# An antibody interface with an Sm-like protein, mutation by mutation

The target was the putative snRNP Sm-like protein.

Target sequence: MLERGLMGQRPLDILNESLNGPVIVKLKDGRVFRGELQGYDIHMNLVMDKTEEVAEGAVARNIGTVIVRGDNVVYISP

Starting antibody Fv: VH: QVQLVQSGAEVKKPGSSVKVSCKASGGSFSISGVSWVRQAPGQGLEWMGGISRVFGVTNYAQKFQGRVTITADESSAYMELSSLRSEDTAVYYCATAIFTGNGYLAEYWGQGTLVTVSS VL: DIQMTQSPSTLSASVGDRVTITCRASQNIKKYLAWYQQKPGKAPNLLIYKASKLHTGVPSRFSGSGSGTEFTLTISSLQPDDLATYYCQQAYGPPTFGQGTKVEVK

Structure prediction before any mutation:
Amino acid sequence: MLERGLMGQRPLDILNESLNGPVIVKLKDGRVFRGELQGYDIHMNLVMDKTEEVAEGAVARNIGTVIVRGDNVVYISP
Amino acid sequence: QVQLVQSGAEVKKPGSSVKVSCKASGGSFSISGVSWVRQAPGQGLEWMGGISRVFGVTNYAQKFQGRVTITADESSAYMELSSLRSEDTAVYYCATAIFTGNGYLAEYWGQGTLVTVSS
Amino acid sequence: DIQMTQSPSTLSASVGDRVTITCRASQNIKKYLAWYQQKPGKAPNLLIYKASKLHTGVPSRFSGSGSGTEFTLTISSLQPDDLATYYCQQAYGPPTFGQGTKVEVK
Repeated sequence: MLERGLMGQRPLDILNESLNGPVIVKLKDGRVFRGELQGYDIHMNLVMDKTEEVAEGAVARNIGTVIVRGDNVVYISP
Repeated sequence: QVQLVQSGAEVKKPGSSVKVSCKASGGSFSISGVSWVRQAPGQGLEWMGGISRVFGVTNYAQKFQGRVTITADESSAYMELSSLRSEDTAVYYCATAIFTGNGYLAEYWGQGTLVTVSS
Repeated sequence: DIQMTQSPSTLSASVGDRVTITCRASQNIKKYLAWYQQKPGKAPNLLIYKASKLHTGVPSRFSGSGSGTEFTLTISSLQPDDLATYYCQQAYGPPTFGQGTKVEVK
């Protein structure tokens, strides 16, 4: 558990490290998106660009720009 | 390559309002946020506020709360400053911005708009 | 508001010198720190974000470091084109800028 306002890291700090960089996002429905992180808010809603859906180890389709709601995210991997 | 083109210089009387526009070309404000920053002659940079349409937020610096209104559509952003004073004489910049929860990272800046407030 | 204080306010250095500019925050801002360059008569340009990440197209002689409350911008070998005022800006909360550091080339 991160302590606020002292020395701990917040979940948003991990997102900030990925800004303008690659991220992999697993959704609750099982889809996996891979793209570049172009913004986020305090609810961990994400803007991703150059986004691809990955299925079975390969690109299933190109999505481009997508807004991912934080409540649909299982994990985010830098 | 996003290019931002701002409206032209303005001369205003104290007590009036000014509205500066910022138009994007080669890019889109539908995803990118916009940050507004001013610079008085010979002075440093001062953040005024920002907007992110995609995240549904508009934020103002405490100093300007109540006097500034920031709006945007898909291709243009606007900053209106009311109750102008001579201290508001400055170059006003718009910039594309990445929203980071509570902050803005300005990436690509417009050319600036000089606003002169004098009687 | 988070206060950002830069030092020095001005500096003068020769071509080829290593130049270091310091920025201090009034509270822990982790790595939410950007550096901007503003050449005379021009709009600012983003140099560095996330304290140490170079923005696209920025020459490798620029580097940034730091975390928490103390940050540095370093120019490893000053060039005439580096004549500018440099600003730090925090994005941990509502943005605030340092007061600027004017770099003059002797």

All structures and mutational effects described here came from computation, and none was measured in an experiment.

## CDR-L2 and CDR-H3 around target Leu19

The first trial was VL p.Lys50His (numbering is sequential along each chain). The lysine lay against target Glu17 and hydrogen-bonded to the backbone of Glu17 and Leu19. The mutation was predicted to strengthen binding, and the variant became the template, the best design so far and the basis for further mutations. The histidine hydrogen-bonded to target Asn16 and rested on both Asn16 and Glu17, while VL Tyr49 gained contact with target Leu19 and VH Thr100 formed a backbone hydrogen bond to target Tyr40. A compact polar ring may fit this end of the helix better than a long, flexible chain.

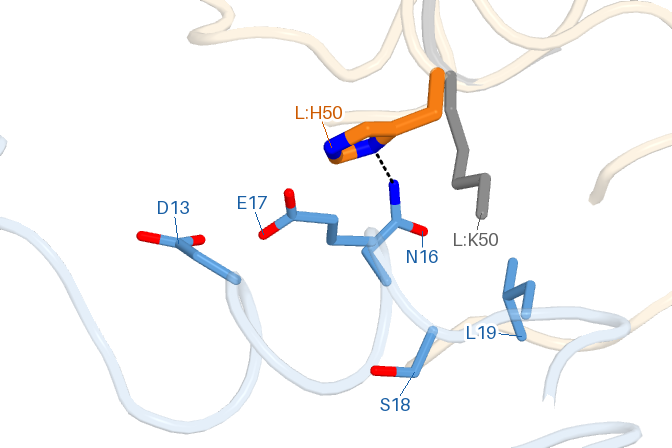
VL p.Lys50His near target Asn16, Glu17 and Leu19, with the old side chain in gray, the new one in orange and target residues in blue. Here and below, any dashes link polar atoms that lie close in one sampled model; only those that persist from model to model count as bonds in the text.

Trial 2, VH p.Ile98Gln, replaced a CDR-H3 residue that touched only target Leu19. The calculation favored it, and it was carried forward. Glutamine kept that contact and added hydrogen bonds to target Asn20 and Gln38, although VH Glu107 lost its own bond to Asn20. The likely advantage was a side chain able to lie along the leucine while reaching its polar neighbors.

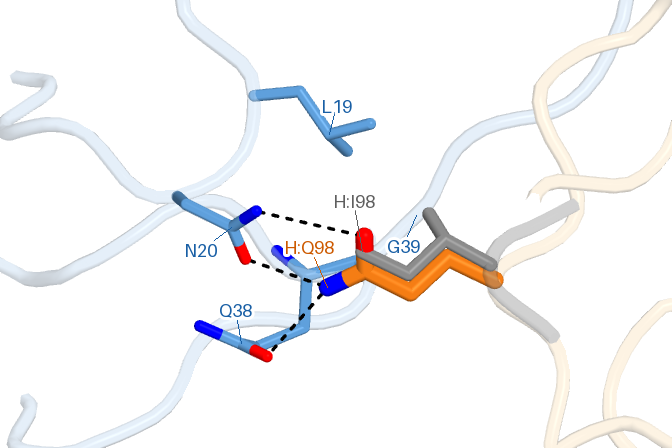
VH p.Ile98Gln with target Leu19, Asn20, Gln38 and Gly39.

## CDR-H3 at the Tyr40 strand, CDR-L1 at the helix

Trial 3 combined VH p.Phe99His/VL p.Tyr32Ser/VL p.Lys53Asn. The phenylalanine paired its backbone with that of target Tyr40 and leaned on Asp41. The tyrosine hydrogen-bonded to target Asp13 and covered Asp13 and Asn16, and the lysine engaged target Glu17. This variant was predicted to bind much more weakly, and it could not be placed reliably on the target. Disturbing strand and helix contacts together may have been too much, but no single mutation could be blamed.

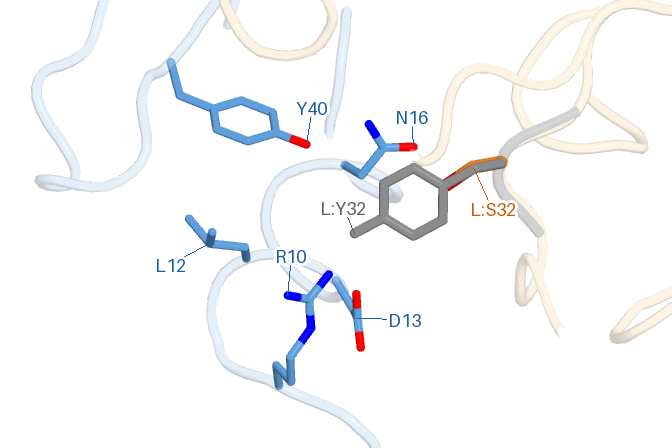
VL p.Tyr32Ser, laid onto the earlier design's pose, near target Leu12, Asp13 and Asn16.

In trial 4 the mutations were VH p.Gln98Lys/VH p.Gly101Thr/VL p.Tyr32Asn. The glutamine bonded to target Asn20 and Gln38, the glycine's backbone paired with target Tyr40, and the tyrosine sat on target Asp13 and Asn16. The set was strongly disfavored by the calculation. VH Lys98 still bonded to both partners, and VH Thr101 kept the backbone pairing while touching target Ile42. However, VL Asn32 offered only a hydrogen bond to target Asn16, and VH Thr100 lost its backbone bond to target Tyr40. Either loss could have contributed.

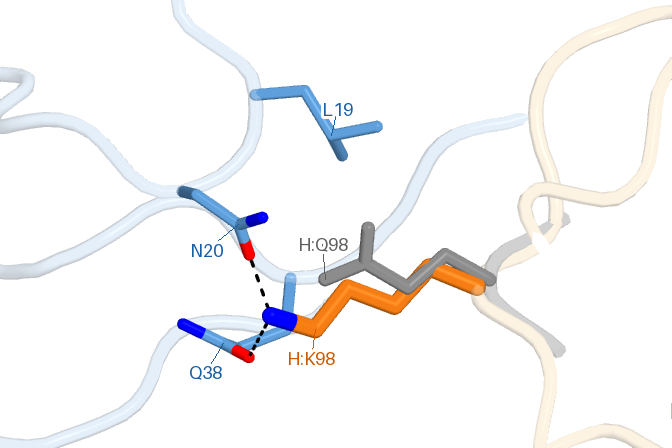
VH p.Gln98Lys beside target Leu19, Asn20 and Gln38.

Trial 5 made VH p.Gly101Ile alone, at the glycine paired with target Tyr40. It was predicted to weaken binding. The antibody adopted a different pose, in which the isoleucine merely grazed target Ile24 and Ser77. A bulky side chain may be hard to accommodate where the two backbones meet, though the smaller threonine had preserved the pairing.

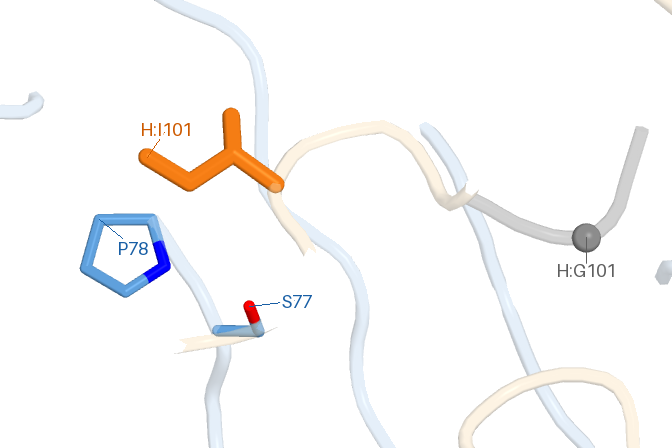
VH p.Gly101Ile near target Ser77 and Pro78, with the old binder laid onto the new pose.

## CDR-H2 on the strands

Trial 6, VH p.Phe55Tyr, added a hydroxyl to a ring nestled among target Gly39, Tyr40, Asp41, Asn45 and Val47. The calculation disfavored the change. Tyrosine kept those neighbors and even hydrogen-bonded to the target backbone at Gly39, Tyr40, Asn45 and Val47, while VL Tyr49 lost a bond to target Asn20. The contacts did not readily explain the result. One possibility is that the new bonds failed to repay the cost of stripping water from the hydroxyl.

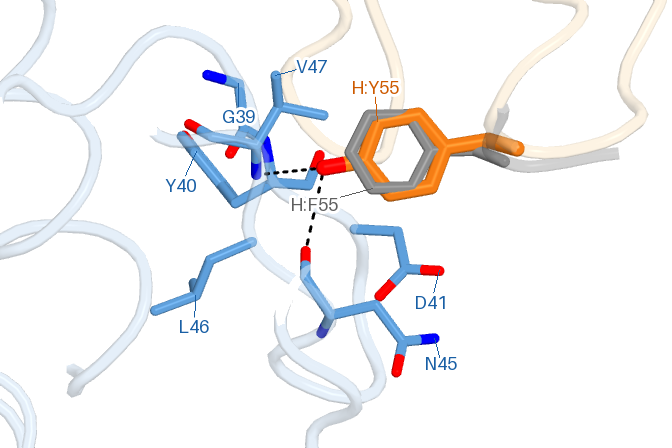
VH p.Phe55Tyr among target Gly39, Tyr40, Asp41, Asn45 and Val47.

## VL along the target helix

Trial 7 was the reversion VL p.His50Lys, removing the ring that touched target Asn16 and Glu17. It was predicted to weaken binding greatly, and no dependable pose emerged. The direction agreed with the first trial, but the size was unexplained, since the starting design had docked with lysine here.

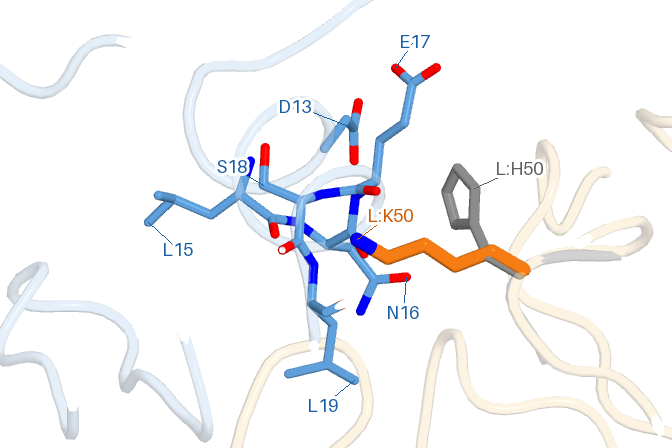
VL p.His50Lys, laid onto the earlier design's pose, near target Asn16, Glu17 and Leu19.

With VL p.Tyr32Phe, trial 8 removed the hydroxyl that bonded to target Asp13 from the ring lying over Asp13 and Asn16. The variant was predicted to bind more weakly than the template. Phenylalanine still lay against target Leu12, Asp13 and Asn16 but made no hydrogen bond. So small a chemical change suggested that the bond to the aspartate was itself valuable.

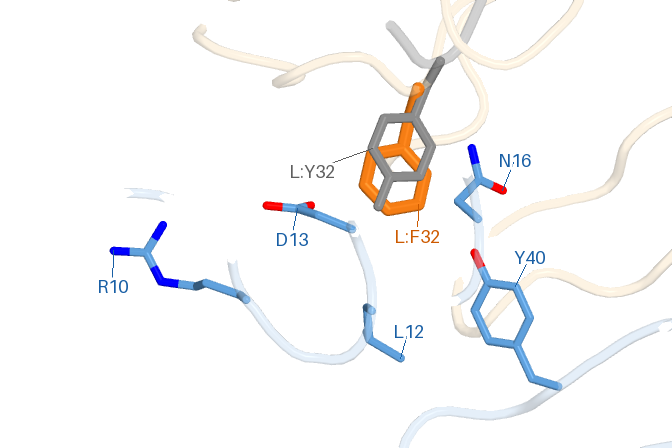
VL p.Tyr32Phe with target Leu12, Asp13 and Asn16.

## CDR-H1 beside target Thr65

Trial 9 introduced VH p.Ile31Ser where the isoleucine rested on target Thr65 and Ile67. The mutation was disfavored by the calculation. Serine only brushed target Val47 and Thr65, the pose shifted, and VH Thr100 lost contact with target Leu19. The isoleucine's nonpolar bulk probably helped to hold the antibody in position.

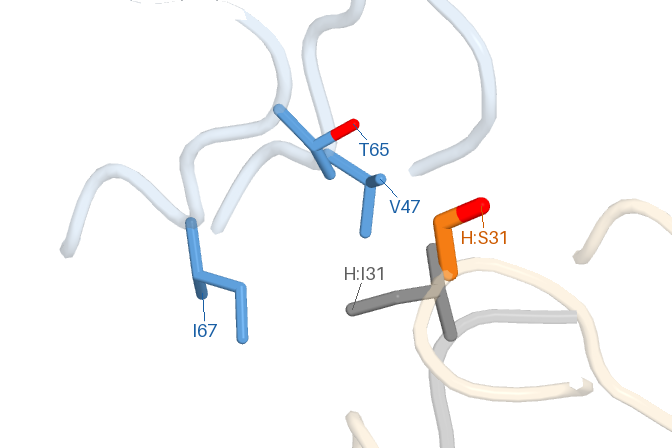
VH p.Ile31Ser near target Val47, Thr65 and Ile67.

## CDR-H3 and the VL loops across strand and helix

Trial 10 brought together VH p.Phe99Val/VH p.Gly101Val/VL p.Tyr32Trp. Both VH residues had backbone bonds to target Tyr40, and the tyrosine engaged target Asp13 and Asn16. Much weaker binding was predicted, with no trustworthy placement of the antibody. Branched valines might have distorted the loop, or tryptophan might have crowded the helix, but the trial could not separate these ideas.

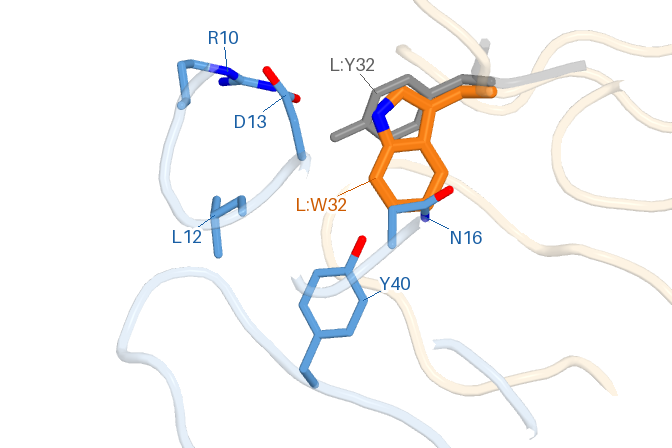
VL p.Tyr32Trp, laid onto the earlier design's pose, near target Leu12, Asp13 and Asn16.

Trial 11, VL p.Lys53Glu, reversed the charge of a CDR-L2 residue that lay against target Glu17 and bonded to its backbone. The calculation strongly disfavored it. The pose changed, leaving the glutamate without a consistent partner. Repulsion from target Glu17 was a plausible cause, as was the loss of a side chain able to donate a hydrogen bond.

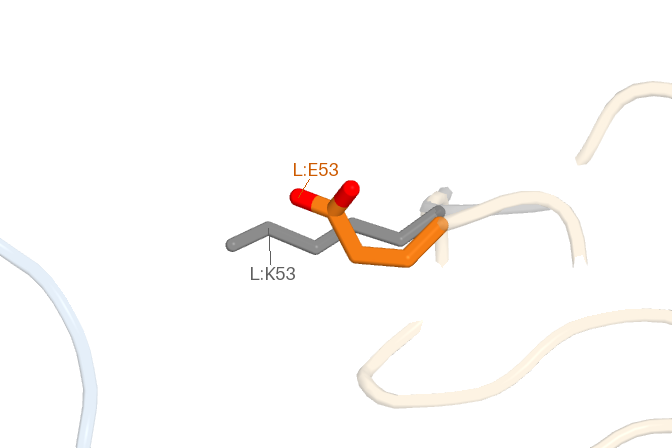
VL p.Lys53Glu, with the old binder laid onto the new pose and no target residue close enough to draw.

Trial 12 tested VH p.Ser32Thr/VH p.Gln98Lys/VH p.Phe99Tyr. The serine, in CDR-H1, had no lasting target contact. The glutamine engaged target Leu19, Asn20 and Gln38, and the phenylalanine met target Tyr40 and Asp41. The variant was predicted to bind more tightly and became the template, with all three mutations retained.

VH Thr32 still had no regular partner, and VH Tyr99 reproduced the phenylalanine's contacts. VH Lys98 bonded to target Asn20 and Gln38 and now also packed against Asn20. Nearby, VH Leu105 reached target Leu19, and VH Glu107 replaced VL Tyr49 as a hydrogen-bond partner of target Asn20. A closer fit around this patch may explain the gain, but no mutation could take sole credit, and the same lysine had appeared in the strongly disfavored trial 4.

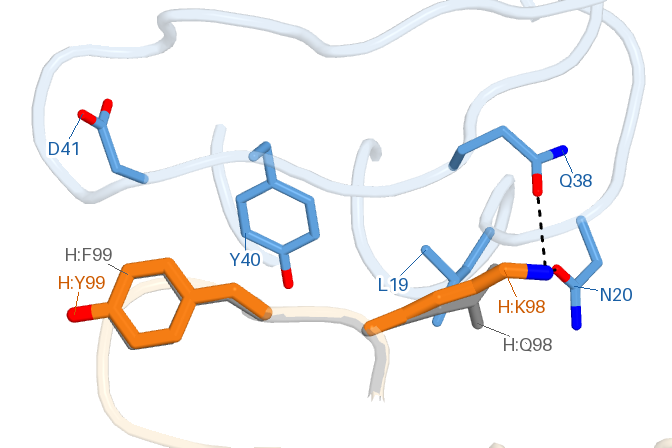
VH p.Gln98Lys/VH p.Phe99Tyr with target Leu19, Asn20, Gln38, Tyr40 and Asp41.

## CDR-L1 around target Asp13

In trial 13, VL p.Tyr32His put a smaller ring in place of the tyrosine covering target Asp13 and Asn16. This was predicted to weaken binding. Histidine kept a hydrogen bond to Asp13 and contact with Asn16, but no longer packed against Asp13. Together with the phenylalanine result, this suggested that the site rewarded both ring coverage and hydrogen bonding, which tyrosine supplied at once.

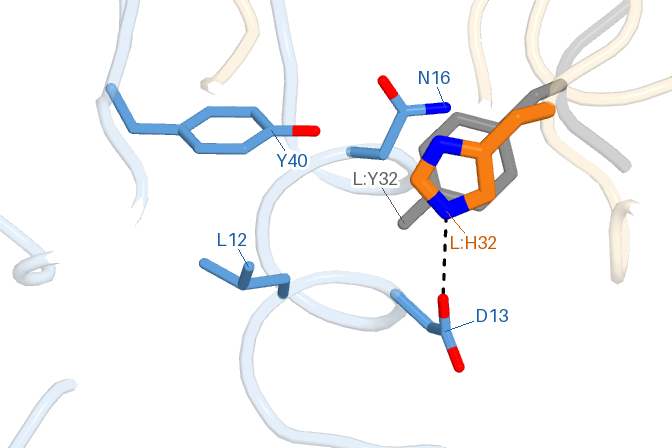
VL p.Tyr32His beside target Leu12, Asp13, Asn16 and Tyr40.

Trial 14 was VH p.Ile31Met/VL p.Lys30Trp/VL p.Tyr32His. The isoleucine touched target Thr65 and Ile67, and the tyrosine target Asp13 and Asn16. The lysine formed a salt bridge with target Asp13 and bonded to the Gly8 backbone, though it sat near the like-charged Arg10. The calculation disfavored the combination. VH Met31 retained only target Thr65, VL Trp30 lay on target Leu6 and Asp13, and VL His32 touched only target Asn16. The added nonpolar surface apparently did not make up for the lost contacts, which included the polar links to Asp13.

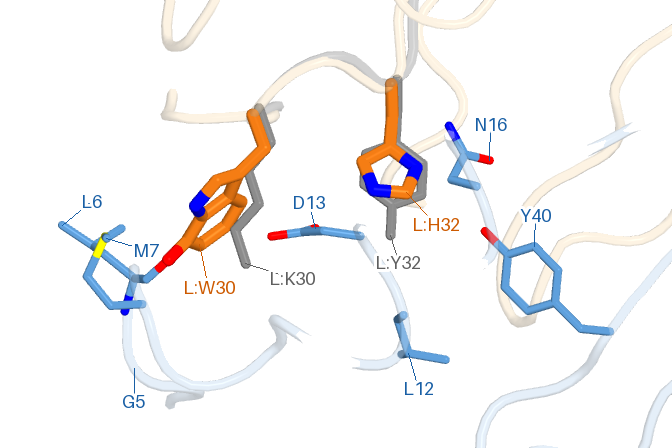
VL p.Lys30Trp/VL p.Tyr32His near target Leu6, Leu12, Asp13 and Asn16.

## CDR-H3 and its neighbors, from Asn20 to Asp41 of the target

Trial 15 applied VH p.Lys98His/VH p.Gly101Ala/VL p.Lys30Leu. The old residues provided, respectively, bonds to target Asn20 and Gln38, backbone pairing with Tyr40, and the salt bridge to Asp13. The variant was predicted to bind far more weakly. It docked differently, with VH His98 lacking a stable contact, VH Ala101 against target Pro22 and Val23, and VL Leu30 just reaching target Glu52. Changing several polar anchors at once probably undermined the original arrangement.

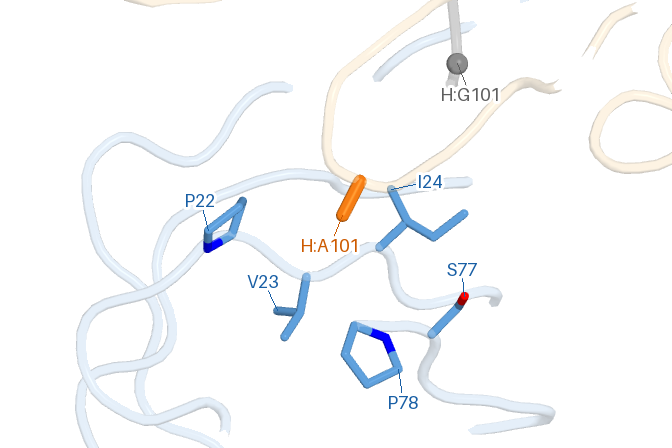
VH p.Gly101Ala near target Pro22, Val23 and Ile24, with the old binder laid onto the new pose.

Trial 16 comprised VH p.Thr32His/VH p.Tyr99Phe/VL p.His50Lys. The threonine had no regular partner, the tyrosine met target Tyr40 and Asp41, and the histidine engaged target Asn16 and Glu17. These mutations were predicted to weaken binding. VH His32 skimmed target Gln38, and VH Phe99 kept the tyrosine's contacts. VL Lys50 left target Asn16 for the backbone of Glu17 and Leu19, while VL Lys53 lost its hold on target Glu17 and VH Leu105 parted from target Leu19. This fitted the earlier preference for VL His50, although the VH mutations may have contributed.

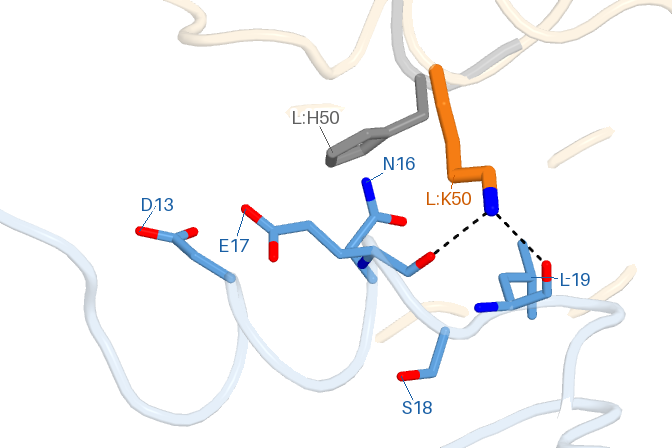
VL p.His50Lys with target Asn16, Glu17, Ser18 and Leu19.

Trial 17 made VH p.Tyr99His/VH p.Glu107Asp/VL p.Tyr49Thr. The VH tyrosine lay at target Tyr40 and Asp41, the glutamate bonded to target Asn20, and the VL tyrosine, a framework residue, rested on that same asparagine. The set was heavily disfavored by the calculation. VH Asp107 and VL Thr49 both lost steady contact with the target, whereas VH His99 preserved the strand contacts. The shorter side chains probably could not reach Asn20, though their effect was not isolated.

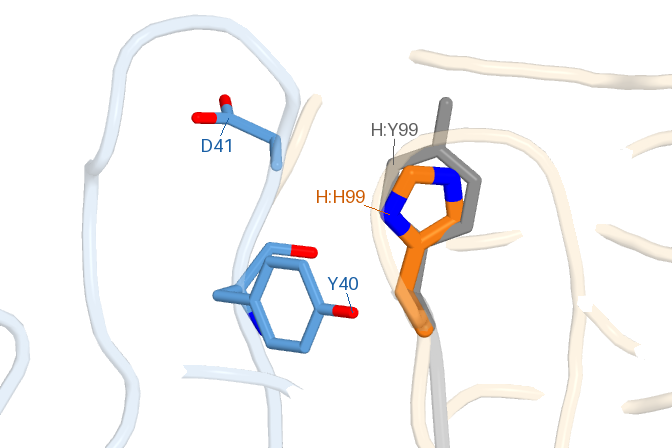
VH p.Tyr99His beside target Tyr40 and Asp41.

Trial 18, VH p.Tyr99Lys, replaced the aromatic residue that leaned on target Asp41 and paired its backbone with Tyr40. It was predicted to weaken binding sharply, and the antibody's position became uncertain. A positive charge beside an aspartate can look attractive, but a flat ring may have mattered more here, for packing or for supporting the loop's shape.

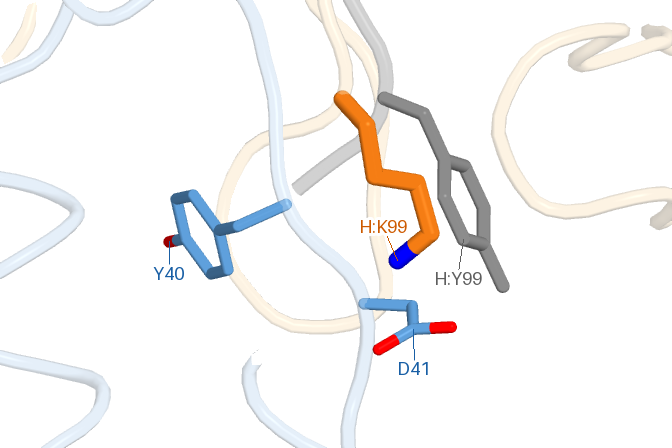
VH p.Tyr99Lys, laid onto the earlier design's pose, near target Tyr40 and Asp41.

## The whole interface

The best design overall was the template from trial 12, which differed from the start by VH p.Ser32Thr/VH p.Ile98Lys/VH p.Phe99Tyr/VL p.Lys50His. It was predicted to bind much more tightly than the starting antibody, with moderate confidence in the modelled interface.

Final sequence: VH: QVQLVQSGAEVKKPGSSVKVSCKASGGSFSITGVSWVRQAPGQGLEWMGGISRVFGVTNYAQKFQGRVTITADESSAYMELSSLRSEDTAVYYCATAKYTGNGYLAEYWGQGTLVTVSS VL: DIQMTQSPSTLSASVGDRVTITCRASQNIKKYLAWYQQKPGKAPNLLIYHASKLHTGVPSRFSGSGSGTEFTLTISSLQPDDLATYYCQQAYGPPTFGQGTKVEVK

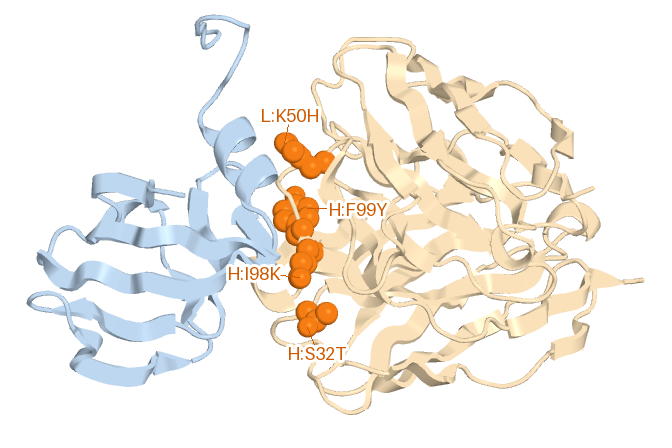
The final complex, with the target in pale blue, the binder in pale orange and side chains that differ from the start as orange spheres.

On the target's strands, the predictions favored a CDR-H3 backbone paired with Tyr40, with tyrosine or phenylalanine at VH 99 and glycine at VH 101. They also favored nonpolar support from VH Ile31 and Phe55, alongside the untested VH Val54. Around target Leu19, Asn20 and Gln38, the preferred designs carried a long, polar-tipped residue at VH 98 (glutamine, or lysine with its accompanying mutations) and retained VH Glu107 and VL Tyr49.

Along the helix, the predictions favored VL Tyr32 for its ring and hydroxyl and VL His50 at target Asn16, with VL Lys30 and Lys53 kept opposite the acidic target Asp13 and Glu17. They argued against an acid at VL 53, bulk at VH 101, lysine at VH 99, a small polar residue at VH 31 and a hydroxyl on VH Phe55, even where that hydroxyl added hydrogen bonds.